# Fitting a nanobody to a DUF4926 domain-containing protein

The site on this target, a DUF4926 domain-containing protein from Pseudomonadota, poses a mixed chemical problem. Its strands and loops place hydrophobic side chains among acids, bases and polar backbone groups. A binder has to cover the greasy patches while compensating polar groups for the water they lose.

Target sequence: MDEYSKLEKYIVASDVSSVRDGIGVEVYSGKDMLLEIFRDDTKKVREVTLYKKELDLELVEQAIAIFKKEIPWEFQE

Starting nanobody: EVQLVESGGGLVQPGGSLRLSCAASGFTFSSYFMSWVRQAPGKGLEWIGRITDDGTTKYNPSLKSLVTISRDNSKNTLYLQMNSLRAEDTATYYCARASIATSGKGVVYYSYDYWGQGTTVTVSS

Folding the sequences together gives this model.
């Protein structure tokens, strides 16, 4: 069955700060963020921030898939 | 009609503390993510943090040790507690409601659809 079975909860959110503009995916277990994948339109990079030393490989793969699905790939101005 | 009204701003001495409030009406407050954003004179907007409908917070890393966001869904009120205030914290502080779309396991939002008029905090001796 296809779906994001390793993901418990994720949030797709934009950032409105003067130093970072973009949109990303935040992946949670309960209230704890596990990782964030962010398309930074100011720096023109896609960055992954990890909040745990070890994460399940399939969870990370599914987080990347959600990022690609929910967030247009091209950088925005 | 959706309304967000910030209050609690004013003049405070460096090192002081202040709690701002945002009174919400015209929508089901308990169902929305809310944020605080500030704008110092002559500067762009600076995101302070966000709180989900169930109370999960995320903060601007440069401000995380100085601020706490909370909400009281029974009072339709969002709070910002600020401690150890500095001159650079002088700004107009806004609360904002997140535009939210839900897809399966995810919550997807793209922007803040309603903003308050702001409350001004001045940190000066």

All structures and binding effects here are computed, and none has been tested by experiment. Residues are numbered sequentially along each chain, rather than by an antibody scheme. Each step makes replacements in the running best, initially the starting nanobody.

## Step 1: K58A and V108A

Binder K58, in CDR2, forms salt bridges with target E26 and E36 and lies against M33. In CDR3, V108 touches target V12. The bottom line on this pair is poorer predicted binding. No reliable pose emerges. Losing the salt bridges is a plausible cause, but neither replacement is tested alone.

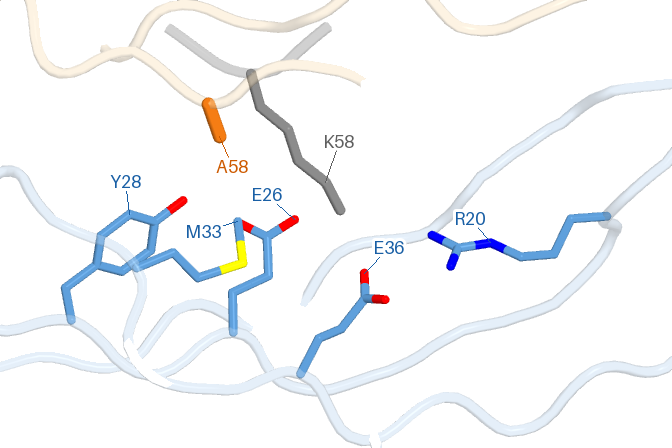
K58A near target R20, E26, M33 and E36, with the old side chain gray, the new one orange and target residues blue. Here and below, any dashes link polar atoms that lie close in one sampled model; the description keeps to bonds found in a majority of the models.

## Step 2: Y112M

Binder Y112, in CDR3, rests against target V16. According to the prediction, the Y112M variant binds about as well as the running best, which stays. Methionine finds no steady partner, and binder Y109 loses contact with target I11, suggesting that these packing contacts are dispensable here.

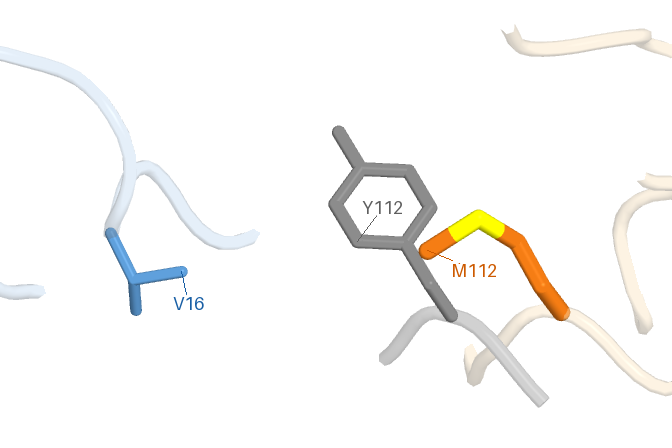
Y112M beside target V16.

## Step 3: V108T and Y110G

Binder V108 touches target V12, while Y110 meets target I23 and makes a backbone hydrogen bond to S14. With these replacements, predicted binding goes up, and both are carried forward.

T108 still touches target V12, and G110 only grazes S14. Binder K105 gains packing against target L7 and E8, plus a backbone hydrogen bond with Y10. The loop may settle more favorably, though neither replacement can be credited alone.

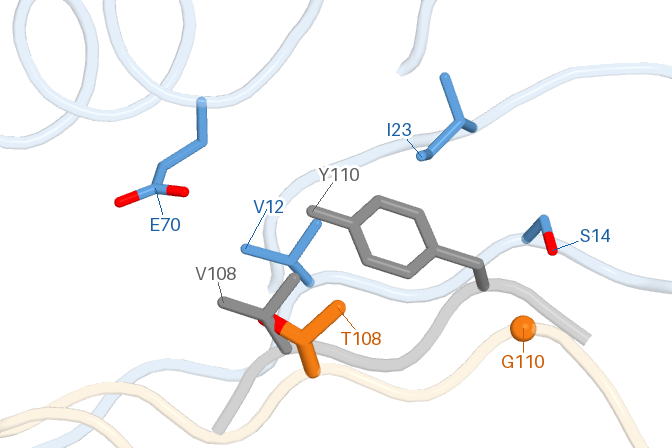
V108T and Y110G with target V12, S14, I23 and E70.

## Step 4: T52W and T56Q

In CDR2, T52 brushes target I11, and T56 sits against target Y28 and K31. In brief, the predicted result is far worse. The variant has no dependable placement. Larger side chains may crowd this region, but either could be responsible.

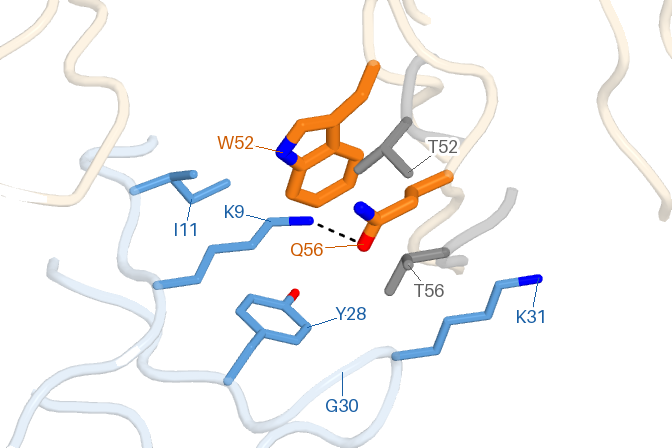
T52W and T56Q with target K9, I11, Y28 and K31.

## Step 5: K105P and Y109R

Binder K105 forms a salt bridge with target D2, hydrogen-bonds to the backbones of Y4, L7 and Y10, and contacts E8. Binder Y109 covers target I11 and A13 and pairs with the backbones of V12 and S14. The bottom line is much poorer predicted binding, without a credible pose. Proline lacks a backbone NH, and arginine brings charge to a nonpolar patch; either might disrupt CDR3's fit.

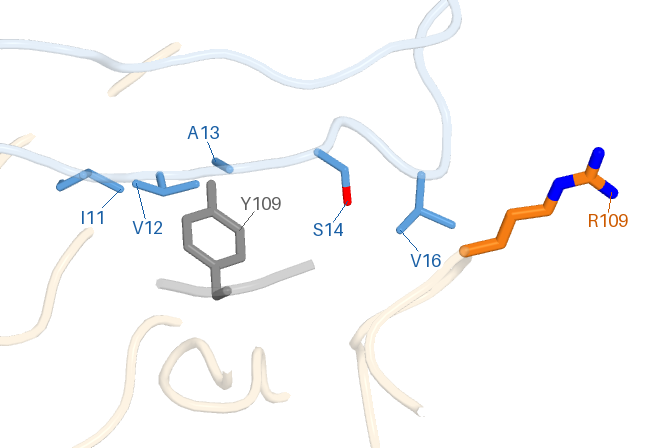
Y109R laid onto the earlier pose, with target I11, V12, A13 and S14.

## Step 6: K105M

Binder K105, which reaches target D2 and the Y4 and L7 backbones, now changes alone. The prediction has K105M binding worse than the running best. Its pose is uncertain. Methionine keeps a long, flexible chain but lacks the ammonium group, so the polar tip probably matters.

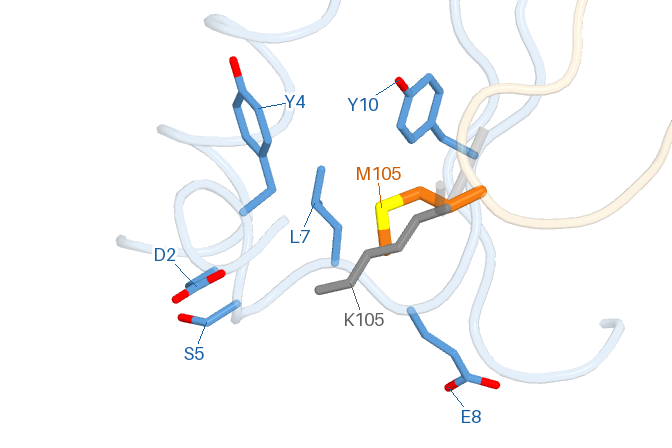
K105M with target D2, Y4, L7, E8 and Y10.

## Step 7: R50H

Binder R50, in CDR2, makes a salt bridge with target E26 and a hydrogen bond to Y28. With R50H, predicted binding drops sharply. No convincing complex results. Histidine is shorter and mostly neutral, so it probably cannot sustain the salt bridge.

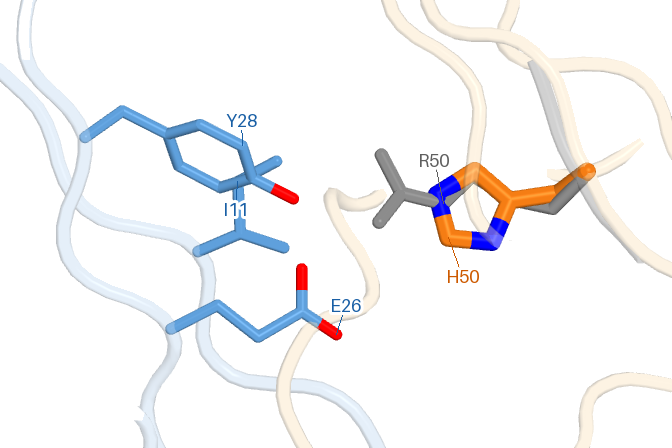
R50H laid onto the earlier pose, with target I11, E26 and Y28.

## Step 8: F33M

Binder F33, in CDR1, leans on target I11. In a word, the prediction for F33M is worse. Methionine makes no steady contact. Binder Y109 loses its packing against target A13 and its backbone bond with S14, although binder L45 gains a backbone bond with target S18. The rigid ring may help seat the interface.

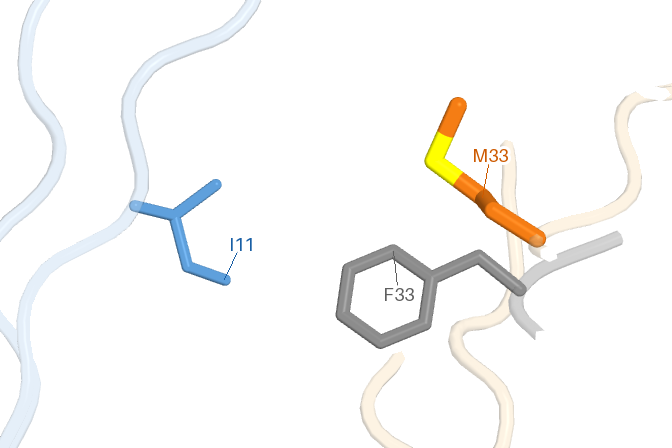
F33M beside target I11.

## Step 9: Y109L

Binder Y109 lies over target I11 and A13, with backbone hydrogen bonds to V12 and S14. The bottom line on Y109L is greatly improved predicted binding, making it the running best.

Leucine keeps the bond to target V12 and the packing against A13, while binder R50 loses its hydrogen bond to target Y28. A smaller aliphatic group may fit more comfortably, but the contacts do not explain so large a gain.

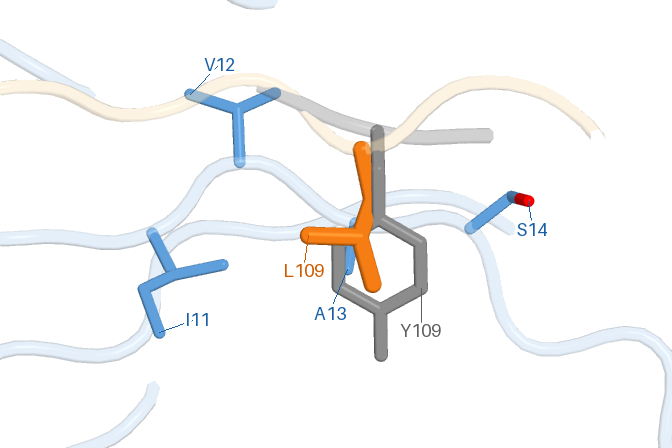
Y109L with target I11, V12, A13 and S14.

## Step 10: K58R

Binder K58 bridges target E26 and E36 and touches M33, close to the like charge of R20. According to the prediction, K58R binds much like the running best, and it is not kept. Arginine reproduces these contacts, suggesting that either long cation serves.

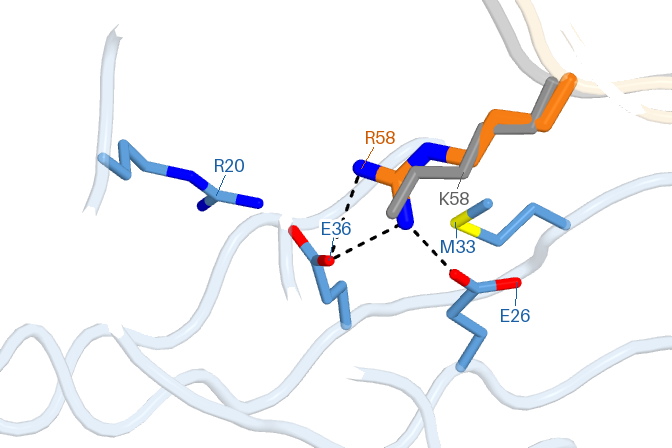
K58R with target R20, E26, M33 and E36.

## Step 11: F33R

The ring of binder F33 contacts target I11. With F33R, computed binding falls far below the running best. The pose is unresolved, but burying a charge against isoleucine would probably be costly.

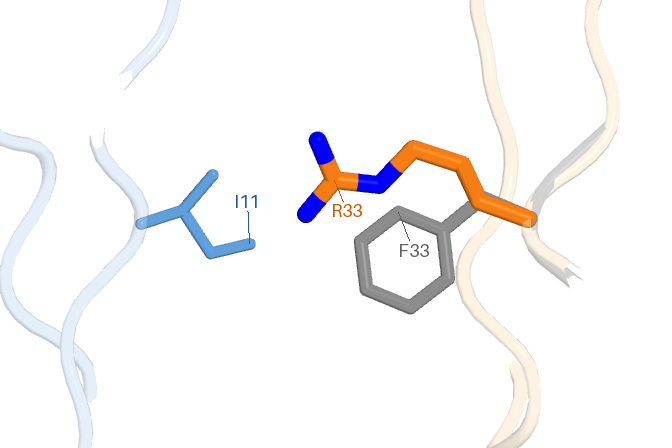
F33R laid onto the earlier pose, beside target I11.

## Step 12: K105H and T108I

Binder K105 hydrogen-bonds to the backbones of target Y4, L7 and Y10 and lies along L7, E8 and Y10. Binder T108 touches target V12. Put briefly, the prediction is much worse.

I108 retains its contact. H105 hydrogen-bonds to target D2 and the L7 backbone and still touches Y10, but loses the other backbone bonds and the packing against L7 and E8. This points toward histidine's shorter reach, although T108I may contribute.

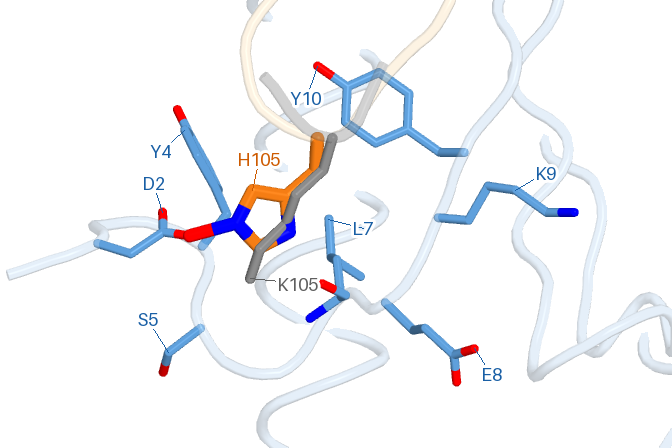
K105H with target D2, Y4, L7, E8 and Y10.

## Step 13: R50Y

Binder R50 still pairs with target E26. The bottom line on R50Y is far poorer predicted binding. No trustworthy pose appears. Tyrosine, like histidine, lacks arginine's dependable positive charge, strengthening the inference that the salt bridge matters.

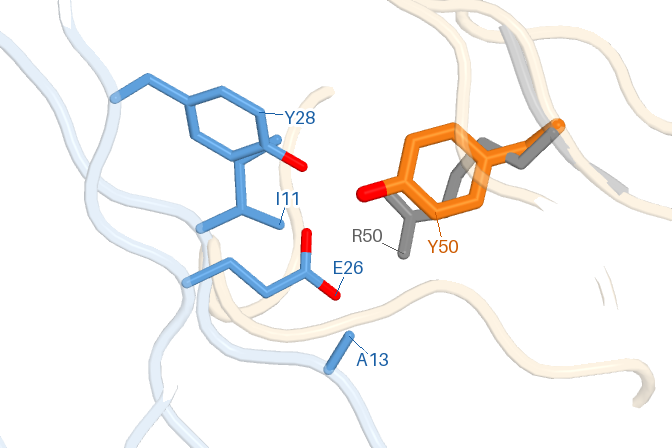
R50Y laid onto the earlier pose, with target I11, A13, E26 and Y28.

## Step 14: T56E

Binder T56 nestles against target Y28 and K31. The T56E variant is predicted to bind far worse than the running best. It cannot be placed with confidence. Despite the nearby target lysine, glutamate may be too long or too costly to strip of water. Length would also fit the earlier pair containing T56Q.

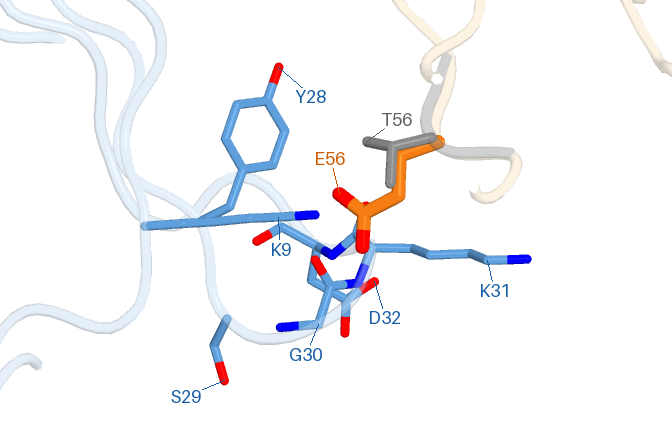
T56E laid onto the earlier pose, with target K9, Y28, K31 and D32.

## Step 15: A98Y

Binder A98, in CDR3, has no steady target contact. With A98Y, predicted binding rises, and the variant becomes the running best. Tyrosine makes no steady contact either, but binder L109 now touches target I11. The benefit may be indirect, through support of the loop's shape.

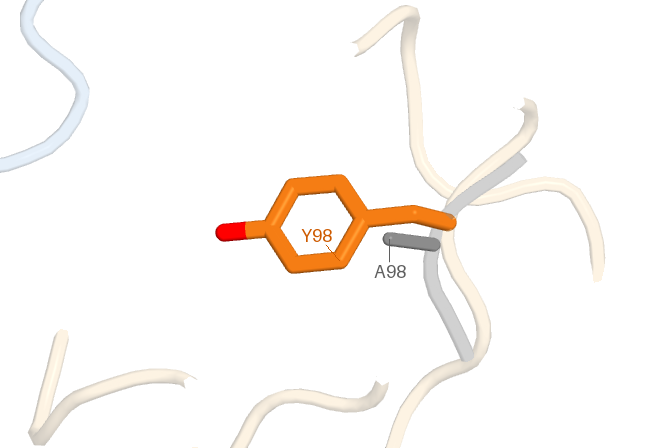
A98Y, with no target residue close enough to draw.

## Step 16: G106T

Binder G106, in CDR3, only skims target Y10. Summed up, the prediction for G106T is far worse. Threonine gains packing and a hydrogen bond with target Y10, but binder K105 loses its backbone bond to that residue and its contact with target E8. Glycine probably permits a loop shape worth more than the added contacts.

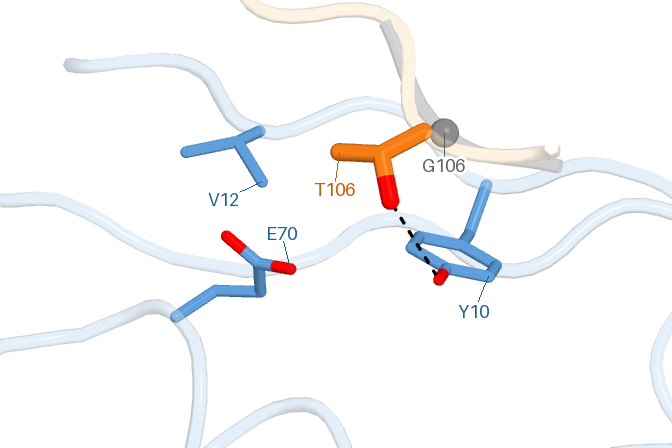
G106T with target Y10, V12 and E70.

## Step 17: G55L and S103Q

G55 in CDR2 grazes target K31, and S103 in CDR3 grazes target Y10. The bottom line is essentially unchanged predicted binding, so the running best stays. Both new side chains remain marginal contacts, probably because they lie at the rim of the interface.

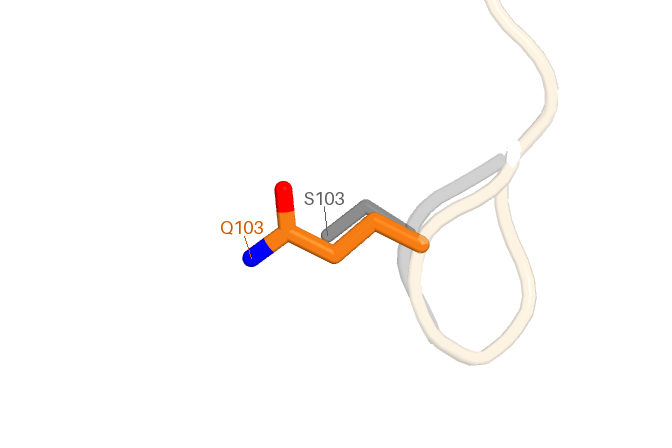
S103Q, with no target residue near enough to show.

## Step 18: L109F

Binder L109 covers target I11 and A13 and pairs with the V12 backbone. According to the prediction, L109F binds far worse than the running best. No reliable pose is found. Since tyrosine also trails leucine here, an aromatic ring may be too bulky or rigid for the best fit.

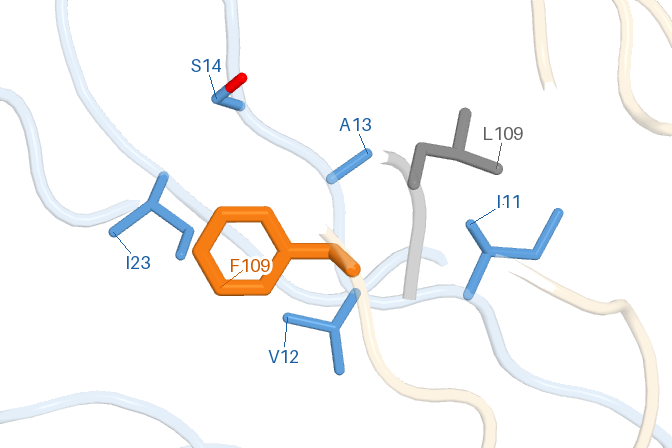
L109F with target I11, V12, A13, S14 and I23.

## The final design

The overall best carries A98Y, V108T, Y109L and Y110G. It has a confidently modeled interface and is predicted to bind far better than the starting nanobody.

Final sequence: EVQLVESGGGLVQPGGSLRLSCAASGFTFSSYFMSWVRQAPGKGLEWIGRITDDGTTKYNPSLKSLVTISRDNSKNTLYLQMNSLRAEDTATYYCARYSIATSGKGVTLGSYDYWGQGTTVTVSS

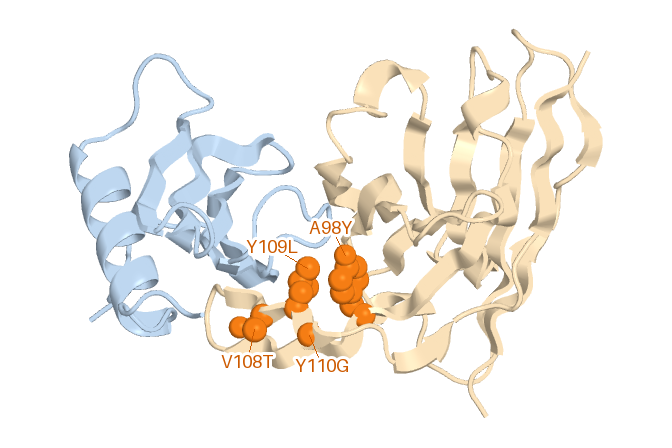
The final complex, with the target pale blue, the binder pale orange and side chains that differ from the start as orange spheres.

## What this target wants from a binder

The predictions favor a CDR3 whose backbone, at binder positions 105, 107 and 109, pairs with target Y10 and V12. Within that loop, they prefer lysine at 105 for its reach and polar tip, glycine at 106, and leucine at 109 over target I11 and A13. Binder T108 and G110 are favored as a pair, and Y98 appears to help indirectly.

Outside CDR3, the models favor arginine at binder position 50, facing target E26, and lysine or arginine at 58, facing target E26 and E36. They also prefer the ring of binder F33 against target I11 and the compact binder T56 against target Y28 and K31.

The predictions argue against removing the binder's positive charges at 50, 58 and 105, placing charge against target I11, enlarging binder residues 56 or 106, and putting an aromatic ring at binder position 109.